The binder covers a patch made mostly of loops, with a short helical turn, on a beta/gamma crystallin 'Greek key' domain-containing protein from Physalacriaceae. The binder is an antibody Fv with a heavy chain (HC) and a light chain (LC). All structures and binding effects described here are inferred by computation, and none has been measured.

Target: MYFSTKSVAAFILSTLAFAYAAPAGVYFCVDPSFQGSCAYVTAEAGTCISFAAGDSWNKAISSILPDVSTVCTFYSAVNCTGTTFQVTKEYATLVGTGFNEQASSFACS

Starting Fv: VH: EVQLQQSGPELVKPGASVKISCKTSGYDFTGYAIYWVKQSLGKSLEWIGGNYPEIGRTTYKQFFKGKATLTVDKSSSTAYMELRSLTSEDSAVYYCAREYDDDTVYFAFWGQGTSVTVSS VL: DIVMTQSQKFMSTSVGDRVSVTCKSSQNVGNYLAWYQQKPGQSPKALIYSASNRASGVPDHFTGSGSGTDFTLTISNVQSADLAEYFCQQMYRNLLTFGGGTKLEIK

Predicted starting complex, target first:
Amino acid sequence: MYFSTKSVAAFILSTLAFAYAAPAGVYFCVDPSFQGSCAYVTAEAGTCISFAAGDSWNKAISSILPDVSTVCTFYSAVNCTGTTFQVTKEYATLVGTGFNEQASSFACS
Amino acid sequence: EVQLQQSGPELVKPGASVKISCKTSGYDFTGYAIYWVKQSLGKSLEWIGGNYPEIGRTTYKQFFKGKATLTVDKSSSTAYMELRSLTSEDSAVYYCAREYDDDTVYFAFWGQGTSVTVSS
Amino acid sequence: DIVMTQSQKFMSTSVGDRVSVTCKSSQNVGNYLAWYQQKPGQSPKALIYSASNRASGVPDHFTGSGSGTDFTLTISNVQSADLAEYFCQQMYRNLLTFGGGTKLEIK
């Protein structure tokens, strides 16, 4: 599995890449200013997380904080479809974005 | 300097439509929401809806769905509101306003208003 | 919908007085509240944002206070130029509702 110095560096880079293929995480809440019910979700980068129509999180998110260096795209329909809103920073409120309480799915990277 | 310049006064008959323009300047049009507000004589301000050009979305207060249509023309940095099937209840001054930014939403910049009078 | 109530429709005062315009929300809106001034024949102008911060160029005799459901705009040392209608507005939830307004008359 681990080999010569160059293979170890490449394997270490591969191992470091696997070890540093960090999950993409995002924190979000039902109310502005990170109030109300909140959740923190991690998944492999690119994984689509959907809220079903009966899920209390569906079309309920009002504040979002992605992990440092993480970009999350939020979608107006399930399965990462519909209108999109890209989140690259903290949003203590989504009201000014046009995406307040509109998300049914998201994916981070 | 941020400016919102609205189209001039409208005197129209019942049943007609009117399209109000809100031409913006002094900033990147797509980066900010534009809101629309109705003010009938002697009454409060009433939020109609918003254009969100960056993401291509439009929002409406439920009462105004079917009455108002909000559109944008990015190439001219202009927002529009069309009011259809006008009645005397639609007589008002209509304003466009820009948010301060997407974090601080208050209506920081206002157009001069467009008077719409529906004569019976 | 969040209902914003300004129970005082009209207020009369004199130059130099201190007046308080009140606004109550039907729900907790945190500090997501703005105040606007509308002088006769003019567009509204932002005075206060985030419940207590003065907008650019607003004189310091306008002070916003409160949080949650009860908010106050205080006008100290009232000037004749303060003849206007004052509106609160919430931006906590969609629909961005306004209060009914308070008309301030200067004797």

Numbering runs sequentially along each chain and follows no antibody scheme. The target's helical turn, Val95, Gly96 and Thr97, faces HC CDR-H2 and CDR-H3, as does the adjoining Gly98. Target Lys89 meets acidic residues of CDR-H3, while the LC covers target Pro32 and the acidic Asp31 and Glu101. Each candidate is made from the template, meaning the best design so far, and compared with it.

## Candidate 1

HC p.Val105Gly is predicted to destabilize the complex severely. In the template, this CDR-H3 valine rests against target Val95 and Gly96. The mutant cannot be placed reliably on the target, so its contacts are unknown. Glycine removes the nonpolar side chain and frees the backbone, and either effect could loosen the loop's fit against the helical turn. The valine stays.

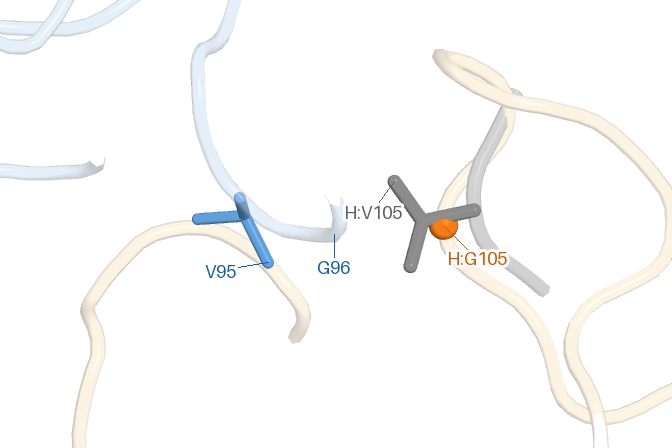
HC p.Val105Gly beside target Val95 and Gly96, with the old side chain gray, the new one orange and target residues blue. In every panel, a dashed line is a polar contact in that particular model; the text goes by what most predictions agree on, which may be fewer bonds.

## Candidate 2

With LC p.Arg93Tyr, predicted affinity falls sharply. The CDR-L3 arginine forms salt bridges with target Asp31 and Glu101, and no dependable binding mode emerges with tyrosine. A neutral ring cannot balance these carboxylates, which probably accounts for the loss. The template is unchanged.

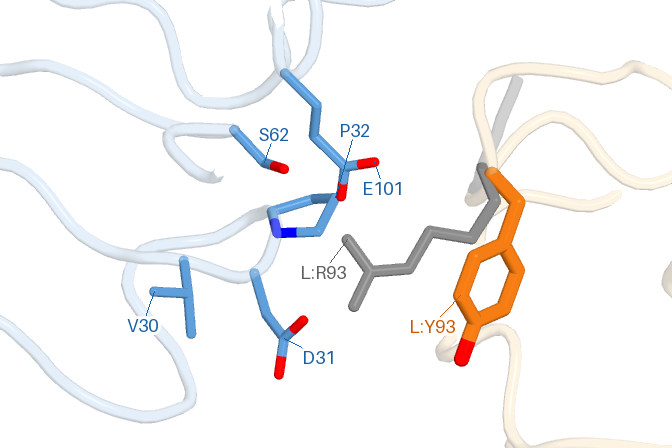
LC p.Arg93Tyr with target Asp31, Pro32 and Glu101.

## Candidate 3

HC p.Glu99Tyr + LC p.Tyr32Gly is far inferior by the score. HC Glu99, in CDR-H3, only grazes target Gly96. LC Tyr32, in CDR-L1, lies against target Pro32 and Thr93 and hydrogen-bonds to Ser33 and the Ala92 backbone. The mutant's placement is uncertain. Removing the LC ring may leave a gap, and adding an HC ring may crowd the turn, but the effects cannot be separated. Neither mutation is kept.

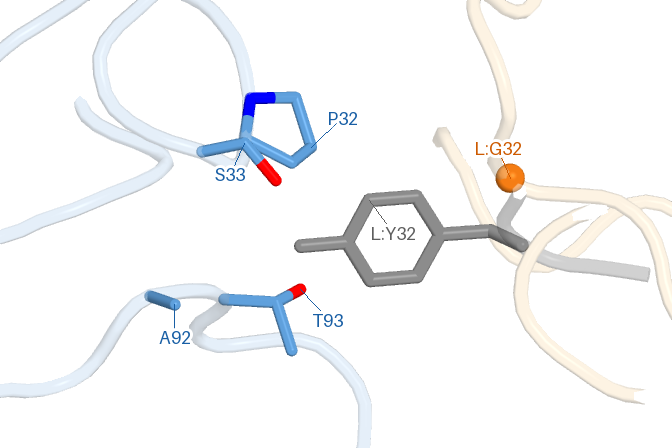
LC p.Tyr32Gly with target Pro32, Ser33, Ala92 and Thr93.

## Candidate 4

HC p.Tyr52Leu underperforms badly in silico. The CDR-H2 tyrosine lies across target Gly96, Thr97 and Gly98, where the glycines leave backbone exposed to a flat ring. Leucine is hydrophobic but shorter and branched, and yields no trustworthy model of the complex. This stretch may need something more specific than nonpolar bulk. Tyrosine is retained.

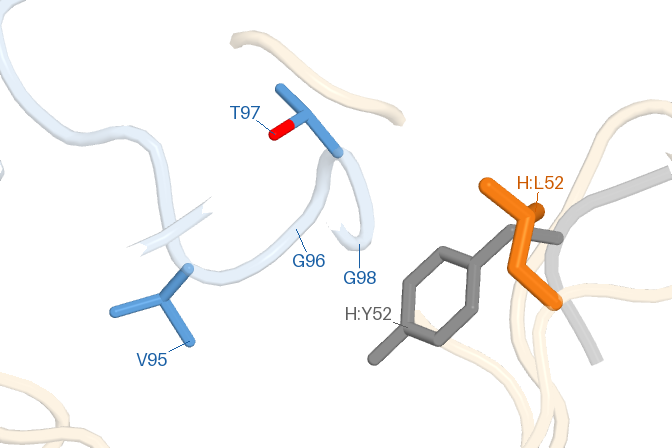
HC p.Tyr52Leu with target Val95 through Gly98.

## Candidate 5

For HC p.Glu99Asp + LC p.Arg93Glu, predicted affinity drops steeply. The HC mutation shortens a side chain that scarcely reaches target Gly96. The LC mutation reverses the charge that pairs with target Asp31 and Glu101. Repulsion there is a plausible cause, although no reliable arrangement is found and the aspartate's share is unknown. Both are discarded.

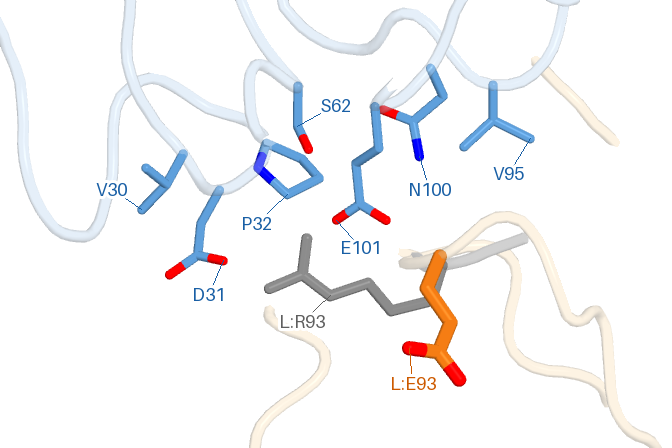
LC p.Arg93Glu with target Asp31, Asn100 and Glu101.

## Candidate 6

LC p.Tyr92Gly + LC p.Arg93Val is predicted to destabilize the complex greatly. These CDR-L3 neighbours supply a ring against target Pro32 and a positive charge for target Asp31 and Glu101. Glycine and valine offer neither, and the Fv has no well-defined position on the target. Either loss could be responsible, and the template stands.

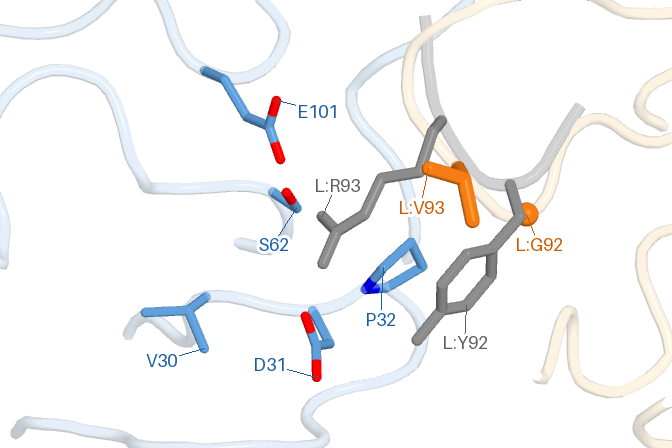
LC p.Tyr92Gly + LC p.Arg93Val laid onto the template's pose, with target Asp31, Pro32 and Glu101.

## Candidate 7

By the score, HC p.Arg57Tyr is markedly inferior. This CDR-H2 arginine lies along target Thr83, Phe99 and Gln102, and hydrogen-bonds to Gln102 and the Gly98 backbone. The tyrosine variant gives no credible docking. A rigid ring with one hydroxyl probably cannot reproduce the flexible reach and multiple donors of arginine, which remains in place.

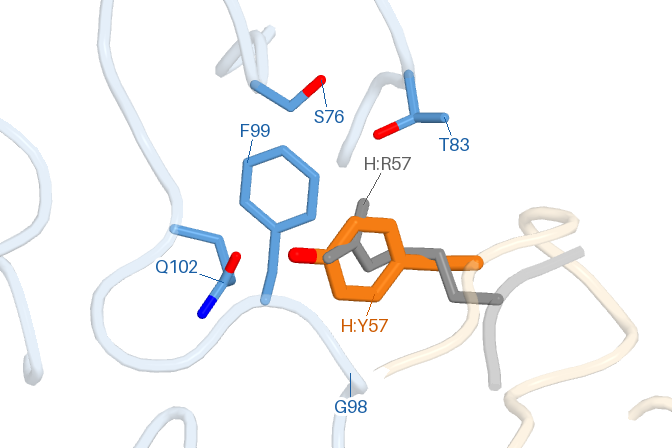
HC p.Arg57Tyr with target Thr83, Gly98, Phe99 and Gln102.

## Candidate 8

LC p.Tyr32Asp + LC p.Leu96Val underperforms by a wide margin in silico. LC Leu96, in CDR-L3, only brushes target Val95, whereas LC Tyr32 covers target Pro32 and Thr93. Aspartate gives up the ring and brings negative charge toward an already acidic region. That may be the larger cost, but the binding mode is unresolved and neither mutation is isolated. Both are dropped.

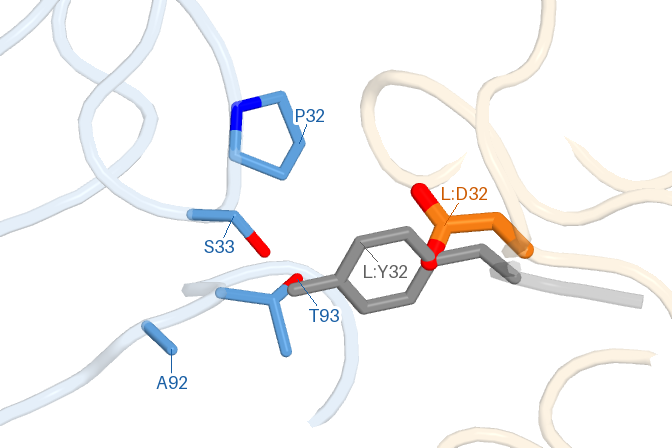
LC p.Tyr32Asp laid onto the template's pose, with target Pro32, Ser33, Ala92 and Thr93.

## Candidate 9

Predicted affinity falls a long way with LC p.Tyr32Thr + LC p.Arg93Ala. Threonine keeps a hydroxyl but lacks the broad face that tyrosine presents to target Pro32 and Thr93. Alanine cannot form the salt bridges to target Asp31 and Glu101. No convincing complex is modelled, perhaps because both sides of the Pro32 loop lose support together. The template is kept.

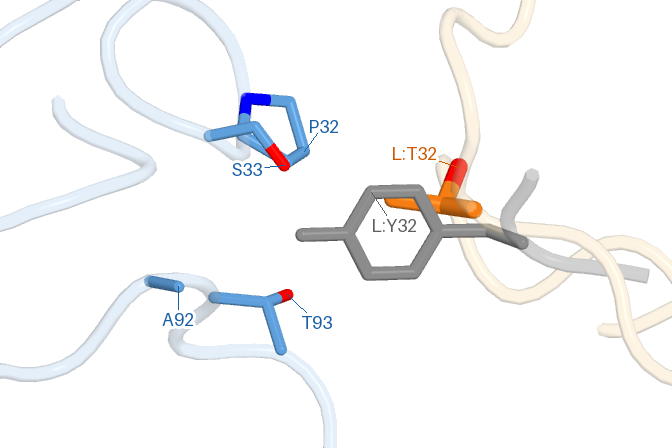
LC p.Tyr32Thr with target Pro32, Ser33, Ala92 and Thr93.

## Candidate 10

HC p.Glu99Gln is predicted to stabilize the complex. Where glutamate hardly meets target Gly96, glutamine hydrogen-bonds to its backbone. The side chains are similar in size, but the amide can donate to a carbonyl oxygen and a charged carboxylate cannot, which likely explains the gain. Elsewhere, LC Asn94 adds packing and a backbone hydrogen bond with target Asn100. This candidate becomes the template.

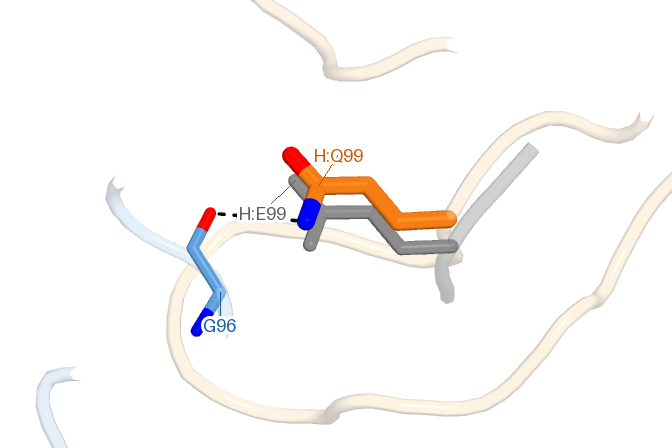
HC p.Glu99Gln with target Gly96.

## Candidate 11

HC p.Asp103Thr + LC p.Tyr32Phe outperforms the template in silico. In CDR-H3, position 103 trades a salt bridge with target Lys89 for threonine packing against target Tyr91, while neighbouring HC Asp102 still pairs with the lysine. LC Phe32 keeps the ring on target Pro32 and Thr93 but loses the hydrogen bonds to Ser33 and Ala92. HC Gln99 now also sits snugly against target Gly96.

Added packing may outweigh the lost polar contacts, though neither mutation can be credited alone. Both join HC Gln99 in the new template.

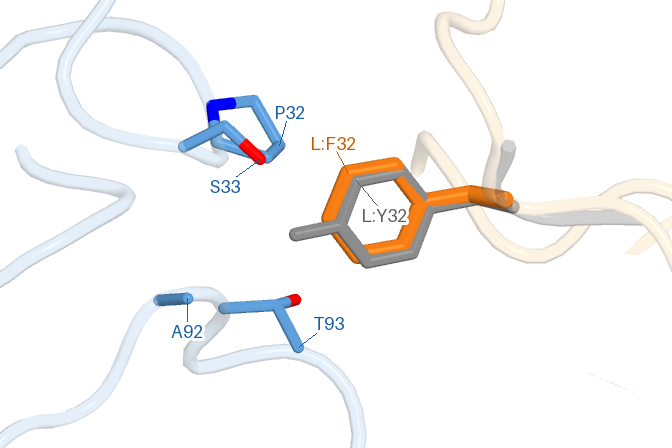
LC p.Tyr32Phe with target Pro32, Ser33, Ala92 and Thr93.

## Candidate 12

HC p.Arg57His + LC p.Arg93Tyr is strongly inferior by the score. Histidine contacts target Gly98 and preserves the hydrogen bond to its backbone, but no longer reaches Thr83 or Gln102. LC Tyr93 loses the salt bridges to target Asp31 and Glu101 and merely skims Val95. HC Val105 also loses its packing on that valine. The LC mutation already fares poorly alone, so the cost of histidine is uncertain. Both arginines stay.

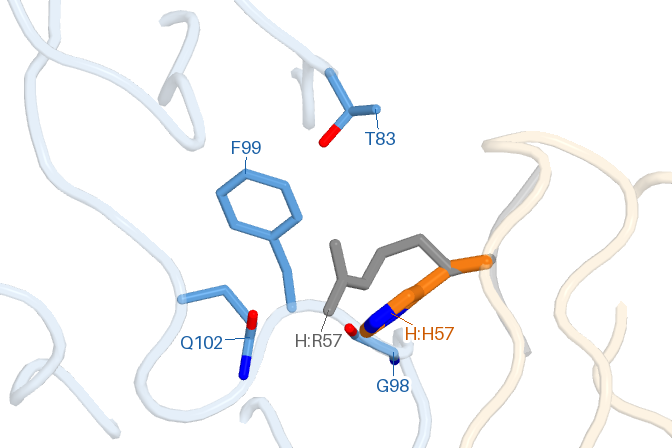
HC p.Arg57His with target Thr83, Gly98, Phe99 and Gln102.

## Candidate 13

HC p.Tyr52Ser is predicted to weaken the complex drastically, and its position on the target is left in doubt. Serine holds a hydroxyl close to the backbone and cannot span target Gly96 through Gly98 as tyrosine does. A hydroxyl without the ring appears insufficient, and the mutation is set aside.

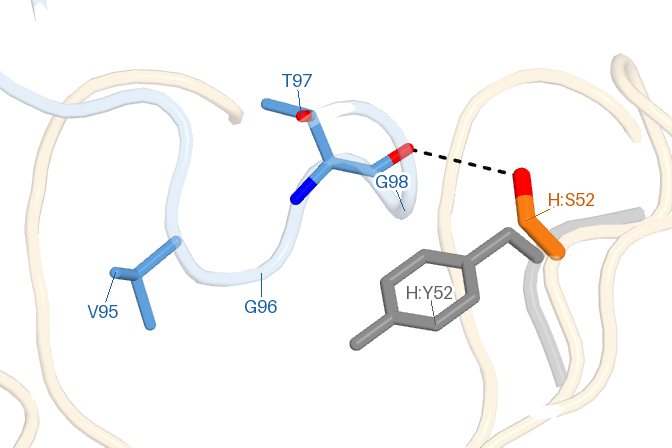
HC p.Tyr52Ser with target Val95 through Gly98.

## Candidate 14

LC p.Asn94Leu is about level with the template by the score. The CDR-L3 asparagine hydrogen-bonds to target Asn100 and packs against it, whereas leucine contacts target Val95 instead. The hydrophobic contact may roughly repay the polar one. With no clear gain, asparagine remains.

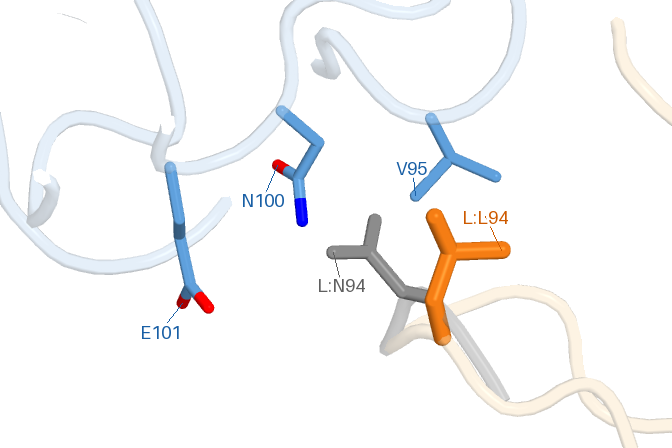
LC p.Asn94Leu with target Val95, Asn100 and Glu101.

## Candidate 15

With HC p.Tyr52Phe, predicted affinity falls heavily and no reliable complex is obtained. Phenylalanine retains the ring that covers target Gly96 through Gly98 and lacks only the hydroxyl. The template shows no hydrogen bond from that hydroxyl to the target, so the contacts do not explain the size of the loss. Together with leucine and serine, this suggests that the whole tyrosine matters. It is kept.

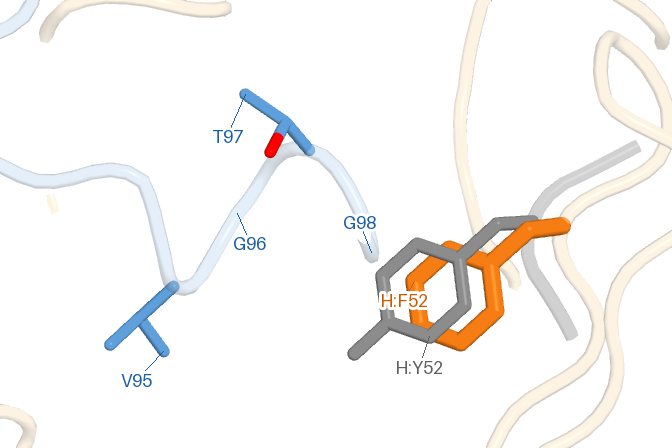
HC p.Tyr52Phe laid onto the template's pose, with target Val95 through Gly98.

## Candidate 16

LC p.Tyr92His underperforms in silico. Both side chains rest on target Pro32, so the contact pattern alone does not account for the decline. Proline stacks well on aromatic faces, and the smaller, more polar imidazole may be a poorer partner. The template keeps tyrosine.

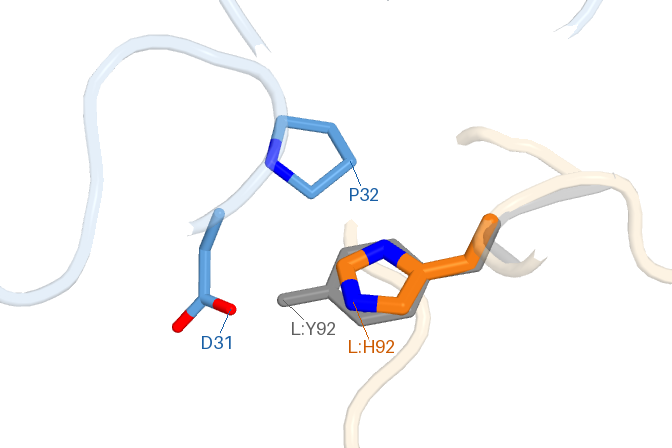
LC p.Tyr92His with target Asp31 and Pro32.

## Candidate 17

HC p.Asp102Asn + LC p.Arg93Leu is predicted to destabilize the complex substantially. In the template, HC Asp102 forms a salt bridge with target Lys89 and both hydrogen-bonds and packs with target Tyr91. LC Arg93 pairs with target Asp31 and Glu101. Neutralizing both removes the interface's salt bridges, a likely reason that no dependable placement is found. The effect of asparagine alone is unknown, and neither mutation is adopted.

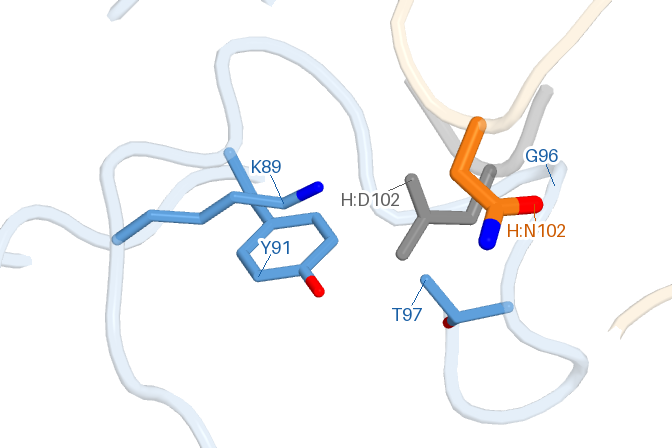
HC p.Asp102Asn laid onto the template's pose, with target Lys89, Tyr91, Gly96 and Thr97.

## Candidate 18

By the score, HC p.Tyr52Arg + HC p.Asp102Ile is far inferior. Arginine puts a flexible, charged chain where the ring covers target Gly96 through Gly98. Isoleucine can neither pair with target Lys89 nor hydrogen-bond to Tyr91. The mutant's binding mode is uncertain, and the other substitutions at position 52 suggest that losing tyrosine could suffice. The template is unchanged.

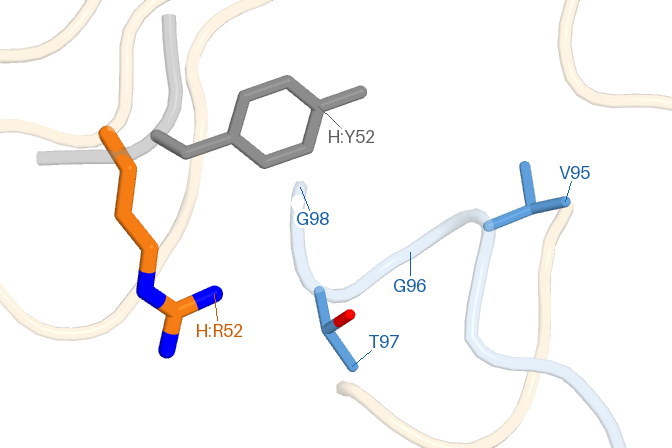
HC p.Tyr52Arg laid onto the template's pose, with target Val95 through Gly98.

## The resulting design

The best design is candidate 11, carrying HC p.Glu99Gln + HC p.Asp103Thr + LC p.Tyr32Phe. It is far superior to the starting Fv by the score, although its interface is modelled with only moderate confidence.

Final Fv: VH: EVQLQQSGPELVKPGASVKISCKTSGYDFTGYAIYWVKQSLGKSLEWIGGNYPEIGRTTYKQFFKGKATLTVDKSSSTAYMELRSLTSEDSAVYYCARQYDDTTVYFAFWGQGTSVTVSS VL: DIVMTQSQKFMSTSVGDRVSVTCKSSQNVGNFLAWYQQKPGQSPKALIYSASNRASGVPDHFTGSGSGTDFTLTISNVQSADLAEYFCQQMYRNLLTFGGGTKLEIK

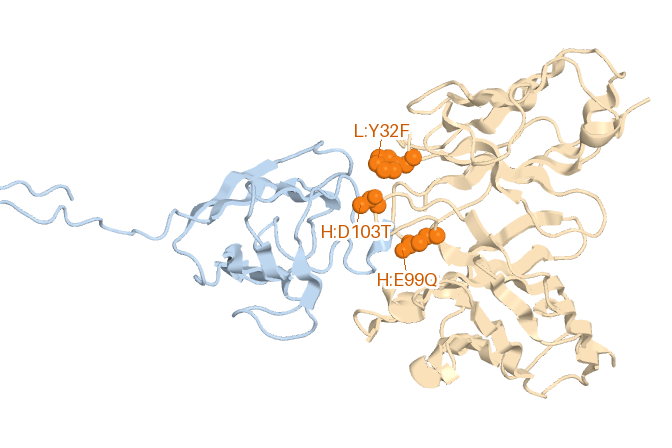
The whole final complex, with the target pale blue, the binder pale orange and side chains that differ from the start as orange spheres.

## What this target wants

Around the target's helical turn, the predictions favor close packing and hydrogen bonds to backbone. That means tyrosine at HC 52 across Gly96 through Gly98, valine at HC 105 against Val95, and glutamine at HC 99 for the Gly96 backbone. Arginine at HC 57 is favored for reaching both Gly98 and Gln102.

At target Pro32, they favor aromatic rings: tyrosine over histidine at LC 92, and phenylalanine or tyrosine at LC 32. They also favor complementary charge, with LC Arg93 facing target Asp31 and Glu101, and HC Asp102 facing target Lys89. Support for LC 32 and HC 102 comes only from paired mutations.

There is some predicted freedom at LC 94, where asparagine and leucine fare alike, and at HC 103, where threonine against target Tyr91 is part of a favorable pair. The predictions argue against shrinking the main packing residues, removing or reversing the charge at LC 93, and replacing HC Tyr52, even with phenylalanine.